The binder covers a patch of strands and loops on the heat shock protein HslJ from Cellulomonas. This surface offers arginines on a strand, a loop in which a threonine and methionines sit side by side, and a neighbouring loop bearing a proline and a histidine. All structures and binding outcomes here are computed predictions, not laboratory measurements.

The target sequence, which may be one domain of the protein: MPDDVHPQRPAEDPTARPYDERPAGGGPSPAGTWAVVEVAGAVPPAHGPHGHPWLTFDGDGVLFGHAGVNRVRSTWSLDGGRLTVGPVVQTMMAGPDDVTRSEVALVAALTAGGTLEPTDDGLALRATDGTTLLLRPAPPGTGTSGGAGHALR

The starting design, an 89-residue minibinder: PSVRSPEGLREFRRRSREALLRLLRGEISPEEAYEIFYRIIREFMSELSEEFWEEAAALMVYAANVGFTIEEIIEDILDHYEYAREEMQ

Computed backbone of the complex, before any changes:
Amino acid sequence: MPDDVHPQRPAEDPTARPYDERPAGGGPSPAGTWAVVEVAGAVPPAHGPHGHPWLTFDGDGVLFGHAGVNRVRSTWSLDGGRLTVGPVVQTMMAGPDDVTRSEVALVAALTAGGTLEPTDDGLALRATDGTTLLLRPAPPGTGTSGGAGHALR
Amino acid sequence: PSVRSPEGLREFRRRSREALLRLLRGEISPEEAYEIFYRIIREFMSELSEEFWEEAAALMVYAANVGFTIEEIIEDILDHYEYAREEMQ
Repeated sequence: MPDDVHPQRPAEDPTARPYDERPAGGGPSPAGTWAVVEVAGAVPPAHGPHGHPWLTFDGDGVLFGHAGVNRVRSTWSLDGGRLTVGPVVQTMMAGPDDVTRSEVALVAALTAGGTLEPTDDGLALRATDGTTLLLRPAPPGTGTSGGAGHALR
Repeated sequence: PSVRSPEGLREFRRRSREALLRLLRGEISPEEAYEIFYRIIREFMSELSEEFWEEAAALMVYAANVGFTIEEIIEDILDHYEYAREEMQ
């Protein structure tokens, strides 16, 4: 699993156990590609143009993905378990109201940044705006230009 | 031609990529690129509304300017096409 396309491999100490009690500042890495499975306690609607939202945090400090209606791009850095995300740019198409509300909350949580915590199935972002995002590792191929969240392709 | 056929989809991708490269290289202005994208979208997605064609063409210019990759832009348009087409049914 750690040597798979698992999103966390680039930022983790390769000799470390999958999870361990750590000194302050040694929290998990968001590197990799993640399905966003909860936004502020709700499952994000997946009936918009891009289907289920996903995010890639690449090793060069670039963040990109789908937020529901629109694609997003930004930068990211990690310091002491705290995730900082730069200004988020996004495409500007219209979509269903419920998908848009979920997208707005997702983007706001990213913009706020916060503390990363491991979960049973992946990661949680505890954003400083009070929102929690739950992330689960996404299948290989998610997060490429040809990656599939929908049927067309 | 239509993005619903394999041949149309390949041609849509080819022409869109070429125009986006020209825009990113500064060989055409954003206004010229908009007109090119509009014609491509109208040609290959003719069953959708003029409003869709205008929005999609504007998105391609905007997304190139703010740093989305060519592949991201093309896939975004195709995702929105499929969504809009399904809404018509």

The binder meets the target with its third and fourth helices and the loop between them. Each design makes one substitution in the reference, meaning the best design so far, and is compared with it.

Would H80P be likely to compromise the binder's hold on the target? Yes, the predicted hold is far weaker. In the fourth helix, binder H80 rests against target P49, V69 and M93 and hydrogen bonds to the backbone of V69. With proline, the binder cannot be placed reliably. Proline cannot supply that bond and tends to disrupt helices, and either could account for the loss.

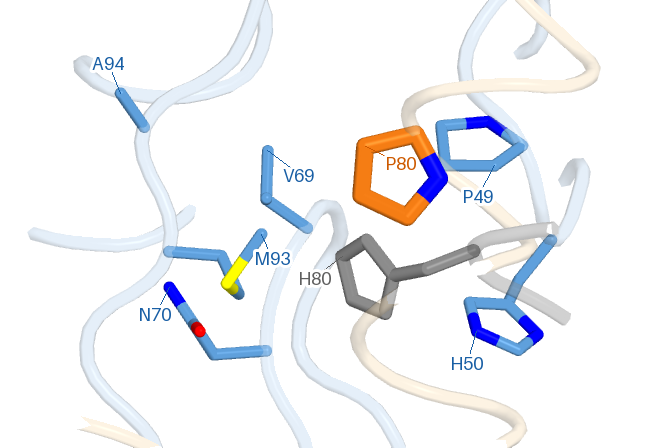
H80P beside target P49, V69 and M93, with the old side chain in gray, the new one in orange and the target's residues in blue. These views use one predicted model apiece and draw its polar contacts as dashes; the description keeps to bonds found in a majority of the models.

Is predicted binding up, down or flat after E82W? About flat, so the starting design remains the reference. Neither glutamate nor tryptophan keeps steady contact with the target from this position in the fourth helix, so the large ring presumably has nothing to grip.

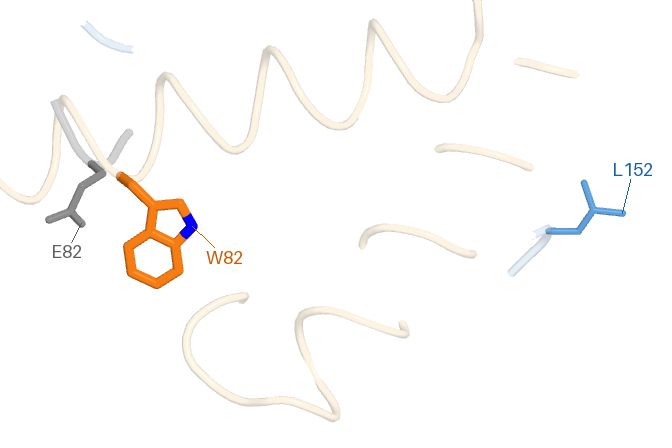
E82W shown with target L152.

Could F68Y boost binding to the target? No, it is predicted to reduce binding sharply. From the binder's connecting loop, F68 nestles between target R71, V72 and R73 on the strand and V89, Q90 and T91 on the loop. Tyrosine leaves no dependable bound arrangement. It adds only a hydroxyl, which suggests that the site lacks either the room or a bonding partner for that group.

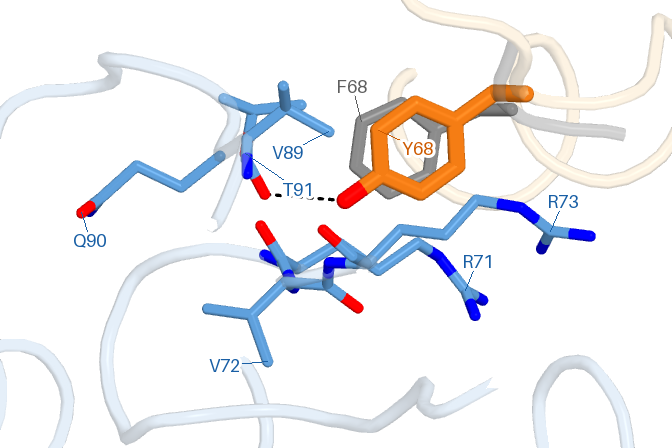
F68Y among target R71, V72, R73, V89, Q90 and T91.

Does A63L cost anything in binding? Yes, predicted binding falls. Binder A63, in the third helix, only grazes target T91, and with leucine the binder's placement becomes uncertain. A small side chain here may be what lets the helix lie close to the target.

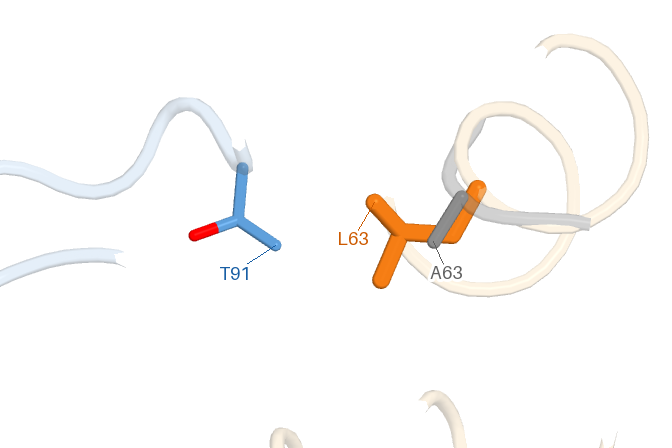
A63L next to target T91.

What effect does Y62Q have on affinity? Predicted affinity increases, and this design becomes the reference. Binder Y62, in the third helix, lies against target M92. Glutamine keeps that contact and adds a hydrogen bond to the backbone of target Q90. Loops often leave backbone groups available for bonding, and an amide that reaches one is a plausible source of the gain.

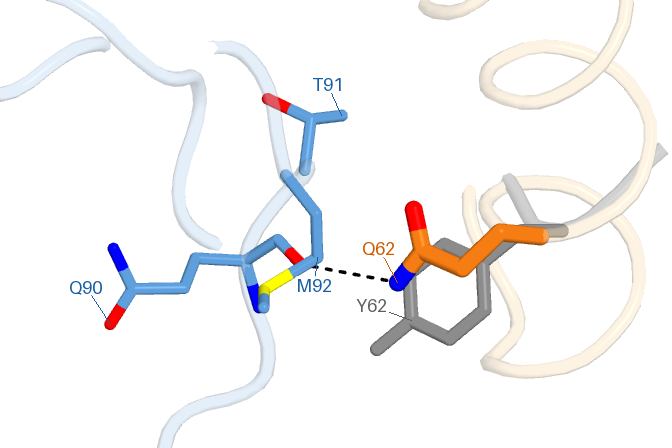
Y62Q alongside target Q90, T91 and M92.

Is the E71Q design a weaker or stronger partner for the target? Apparently neither in the prediction, and the substitution is not kept. Binder position 71, in the fourth helix, has no lasting target contact as either glutamate or glutamine, so its negative charge seems dispensable.

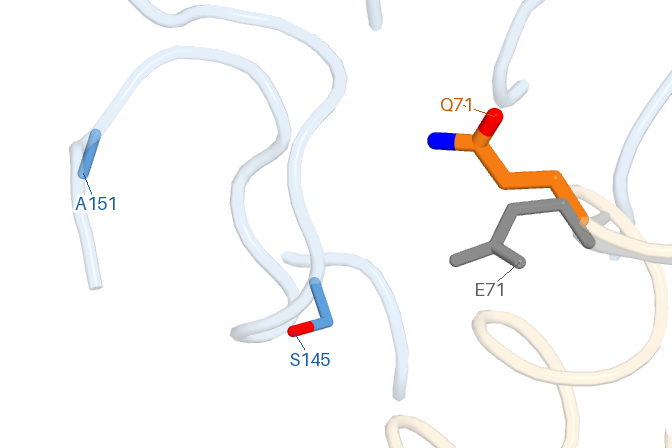
E71Q shown with target S145 and A151.

Would D76H be likely to loosen the binder's hold? Yes, the modelled hold loosens greatly. Binder D76, in the fourth helix, hydrogen bonds to target H50 and forms a salt bridge with target R71. Histidine bonds to target H50 and T91 and also touches N70 and R71, but the salt bridge goes, the binder shifts, and binder D79 loses its own bridge to R71. In this reference, the new contacts apparently cannot make up for the lost charge pairing and the displacement.

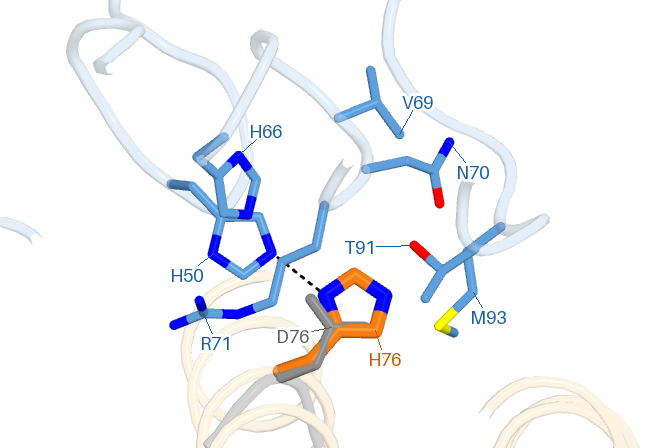
D76H with target H50, N70, R71 and T91.

After Y83T, does computed binding go up, go down or stay flat? Down, by a wide margin. Binder Y83, in the fourth helix, lies on target G48, P49 and P96, and the threonine design yields no trustworthy complex. Aromatic rings stack well on prolines, and a short, branched side chain probably cannot span this surface.

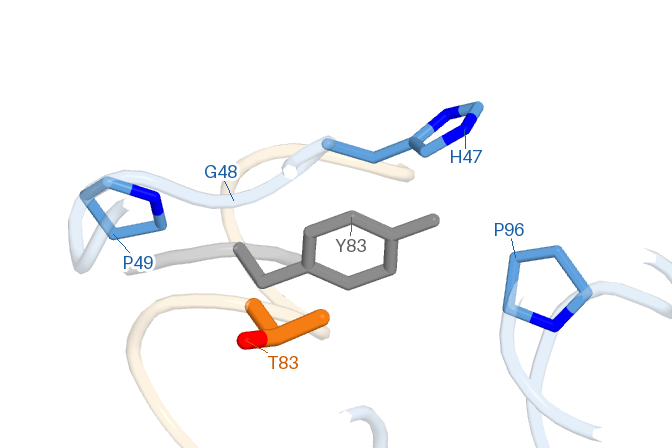
Y83T near target G48, P49 and P96.

Could L59Y strengthen binding? No, binding is predicted to be much weaker. Leucine and tyrosine both touch target T91 and M93 from the third helix, but contacts change elsewhere. Binder E72 gains a salt bridge to target R71 as binder D79 loses one, and binder H80 gains a hydrogen bond to target H50 as binder D76 loses one. The bulkier ring may be forcing a less favorable arrangement on the fourth helix.

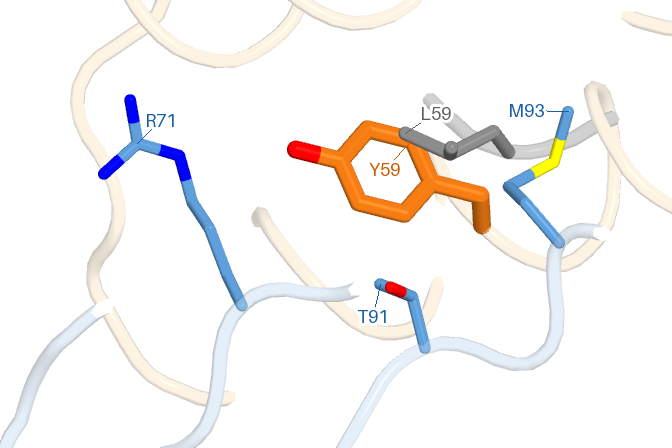
L59Y with target R71, T91 and M93.

Does Y83Q carry a cost in binding? Yes, a large predicted cost. With glutamine replacing the ring that covers target G48, P49 and P96, no convincing placement emerges. Glutamine reaches farther than threonine, but a flexible polar side chain seems an equally unsuitable kind of partner for the prolines.

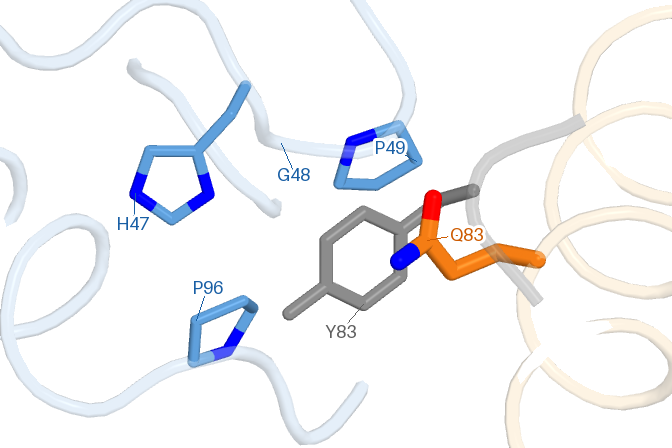
Y83Q beside target H47, G48, P49 and P96.

How does F68Y affect affinity now that the reference carries Y62Q? Predicted affinity again drops steeply. Phenylalanine still sits between the target's R71 to R73 strand and V89 to T91 loop segment, and tyrosine again leaves the complex uncertain. The glutamine at binder position 62 evidently does not help this site accept a hydroxyl.

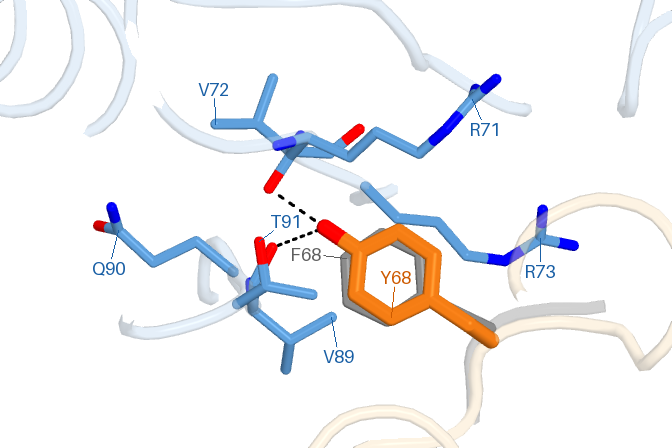
F68Y shown with target R71 to R73 and V89 to T91.

Does A63M make the binder a weaker or stronger partner? Much weaker, according to the prediction. Methionine presses on target T91, which alanine only brushes, so the contacts alone do not explain the loss. Since leucine also does worse here, crowding by a larger side chain is a reasonable guess.

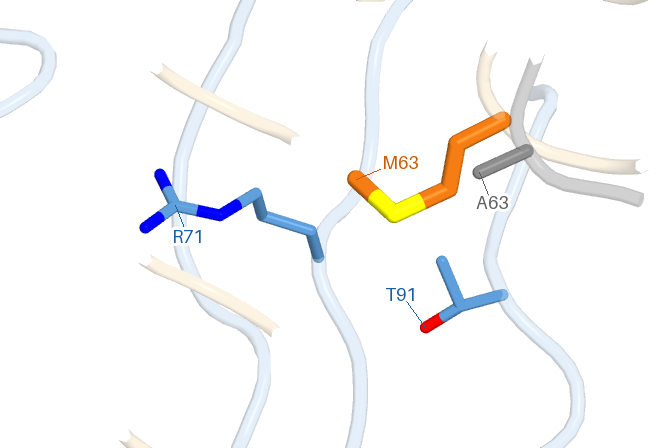
A63M near target R71 and T91.

Would E71L be likely to compromise the hold on the target? Yes, the computed hold suffers badly. Binder E71 has no steady target contact to lose, yet the leucine design cannot be positioned with confidence. The contacts offer no explanation. As glutamine is tolerated, the position may need polarity more than charge.

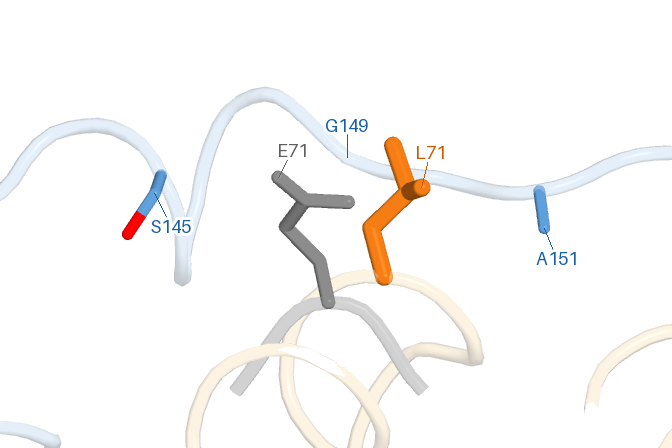
E71L shown with target S145, G149 and A151.

Up, down or flat: where does predicted binding go with E75D? It stays roughly flat, and the reference is unchanged. At this spot in the fourth helix, glutamate and aspartate alike only skim target R71. Shortening a marginal side chain while keeping its charge appears to matter little.

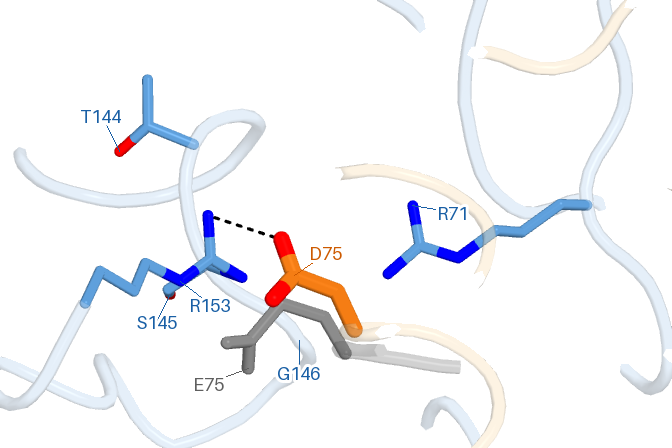
E75D with target R71, S145, G146 and R153.

Could Y83L improve the binder's grip? No, the expected grip is far poorer. Leucine keeps contact with target P49 but no longer reaches G48 or P96. Taken with threonine and glutamine, this suggests that hydrophobic character alone is not enough, and that the breadth and reach of tyrosine matter.

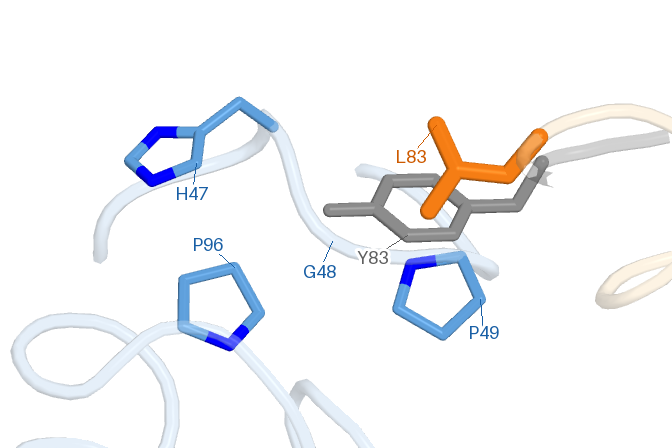
Y83L alongside target G48, P49 and P96.

Does L59E cost any binding? No, it brings a large predicted gain, and the design with Y62Q and L59E becomes the reference. Glutamate keeps leucine's contacts with target T91 and M93 while adding hydrogen bonds to T91 and the backbone of M92. Elsewhere, binder F52 comes to rest on target M93, and binder D76 meets target T91 but gives up its salt bridge with R71. Despite its methionines, this target loop offers polar partners, and glutamate probably succeeds by making bonds that neither leucine nor tyrosine makes.

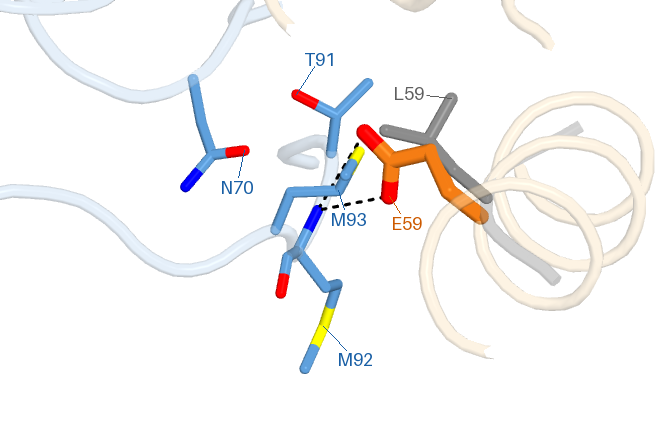
L59E beside target T91, M92 and M93.

What does D76H do to affinity with L59E in place? Predicted affinity rises, and this design becomes the reference. Histidine retains the hydrogen bond to target H50, adds one to T91, and leans on N70 in place of R71. Binder D79 again loses its salt bridge with target R71, and binder Q62 slips off target M92.

Only L59E separates this design from the earlier D76H design, so the value of the histidine depends on position 59. A likely reason is that D76 has already lost its salt bridge in the L59E reference, leaving less to sacrifice for the new hydrogen bond.

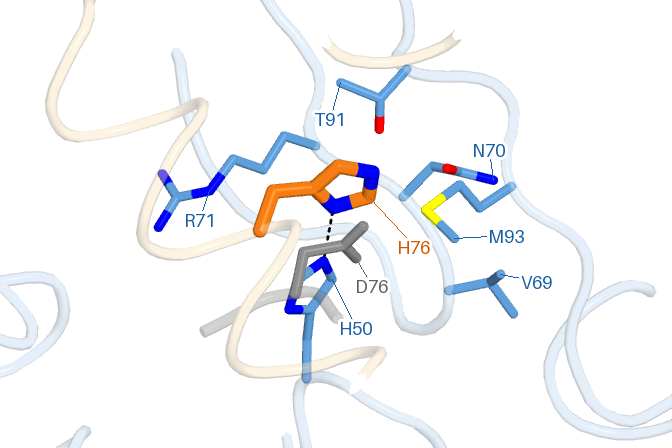
D76H among target H50, N70, R71 and T91.

Is the E72Y design a weaker or stronger partner? Far weaker, as modelled, so it is set aside. Binder E72, in the fourth helix, forms a salt bridge with target R73 and a backbone hydrogen bond to target R71. Tyrosine loses both, lying instead against target F64, G65 and R71 and bonding to the backbone of G65. Binder D79 regains its bridge to target R71, but binder Q62 loses its bond to target Q90. The new contacts seem a poor exchange for an acid beside the arginines.

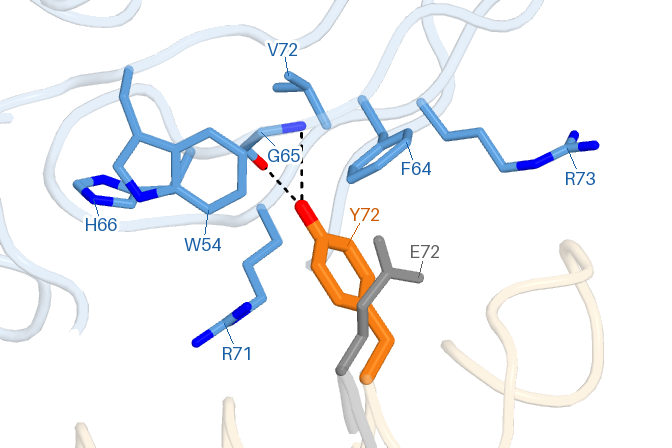
E72Y with target F64, G65, R71 and R73.

The best design overall carries L59E, Y62Q and D76H. It is predicted to bind far better than the starting design, and its interface is modelled with confidence.

Its sequence: PSVRSPEGLREFRRRSREALLRLLRGEISPEEAYEIFYRIIREFMSELSEEFWEEAAAEMVQAANVGFTIEEIIEHILDHYEYAREEMQ

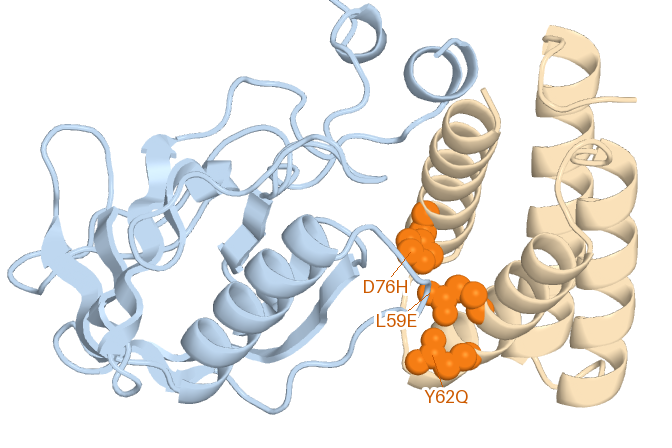
The whole final complex, with the target in pale blue, the binder in pale orange and the side chains of binder E59, Q62 and H76 as orange spheres.

What, then, does this target want from a binder? The predictions favor phenylalanine at binder position 68, between the target's arginine-bearing strand and its V89 to T91 segment, and tyrosine at 83, across target G48, P49 and P96. They also favor histidine at 80, bonded to the backbone of target V69, and glutamate at 72, paired with target R73. Along the target's Q90 to M93 stretch they reward side chains that make hydrogen bonds: glutamate at 59, glutamine at 62 and, once that glutamate is present, histidine at 76 to link target H50 and T91.

The predictions argue against proline at binder position 80, tyrosine at 59, 68 or 72, smaller replacements for the ring at 83, and bulkier replacements for alanine at 63. Tryptophan at 82, aspartate at 75 and glutamine at 71 make little difference, but leucine at 71 is strongly disfavored, so even a position without steady target contact cannot be assumed free to change.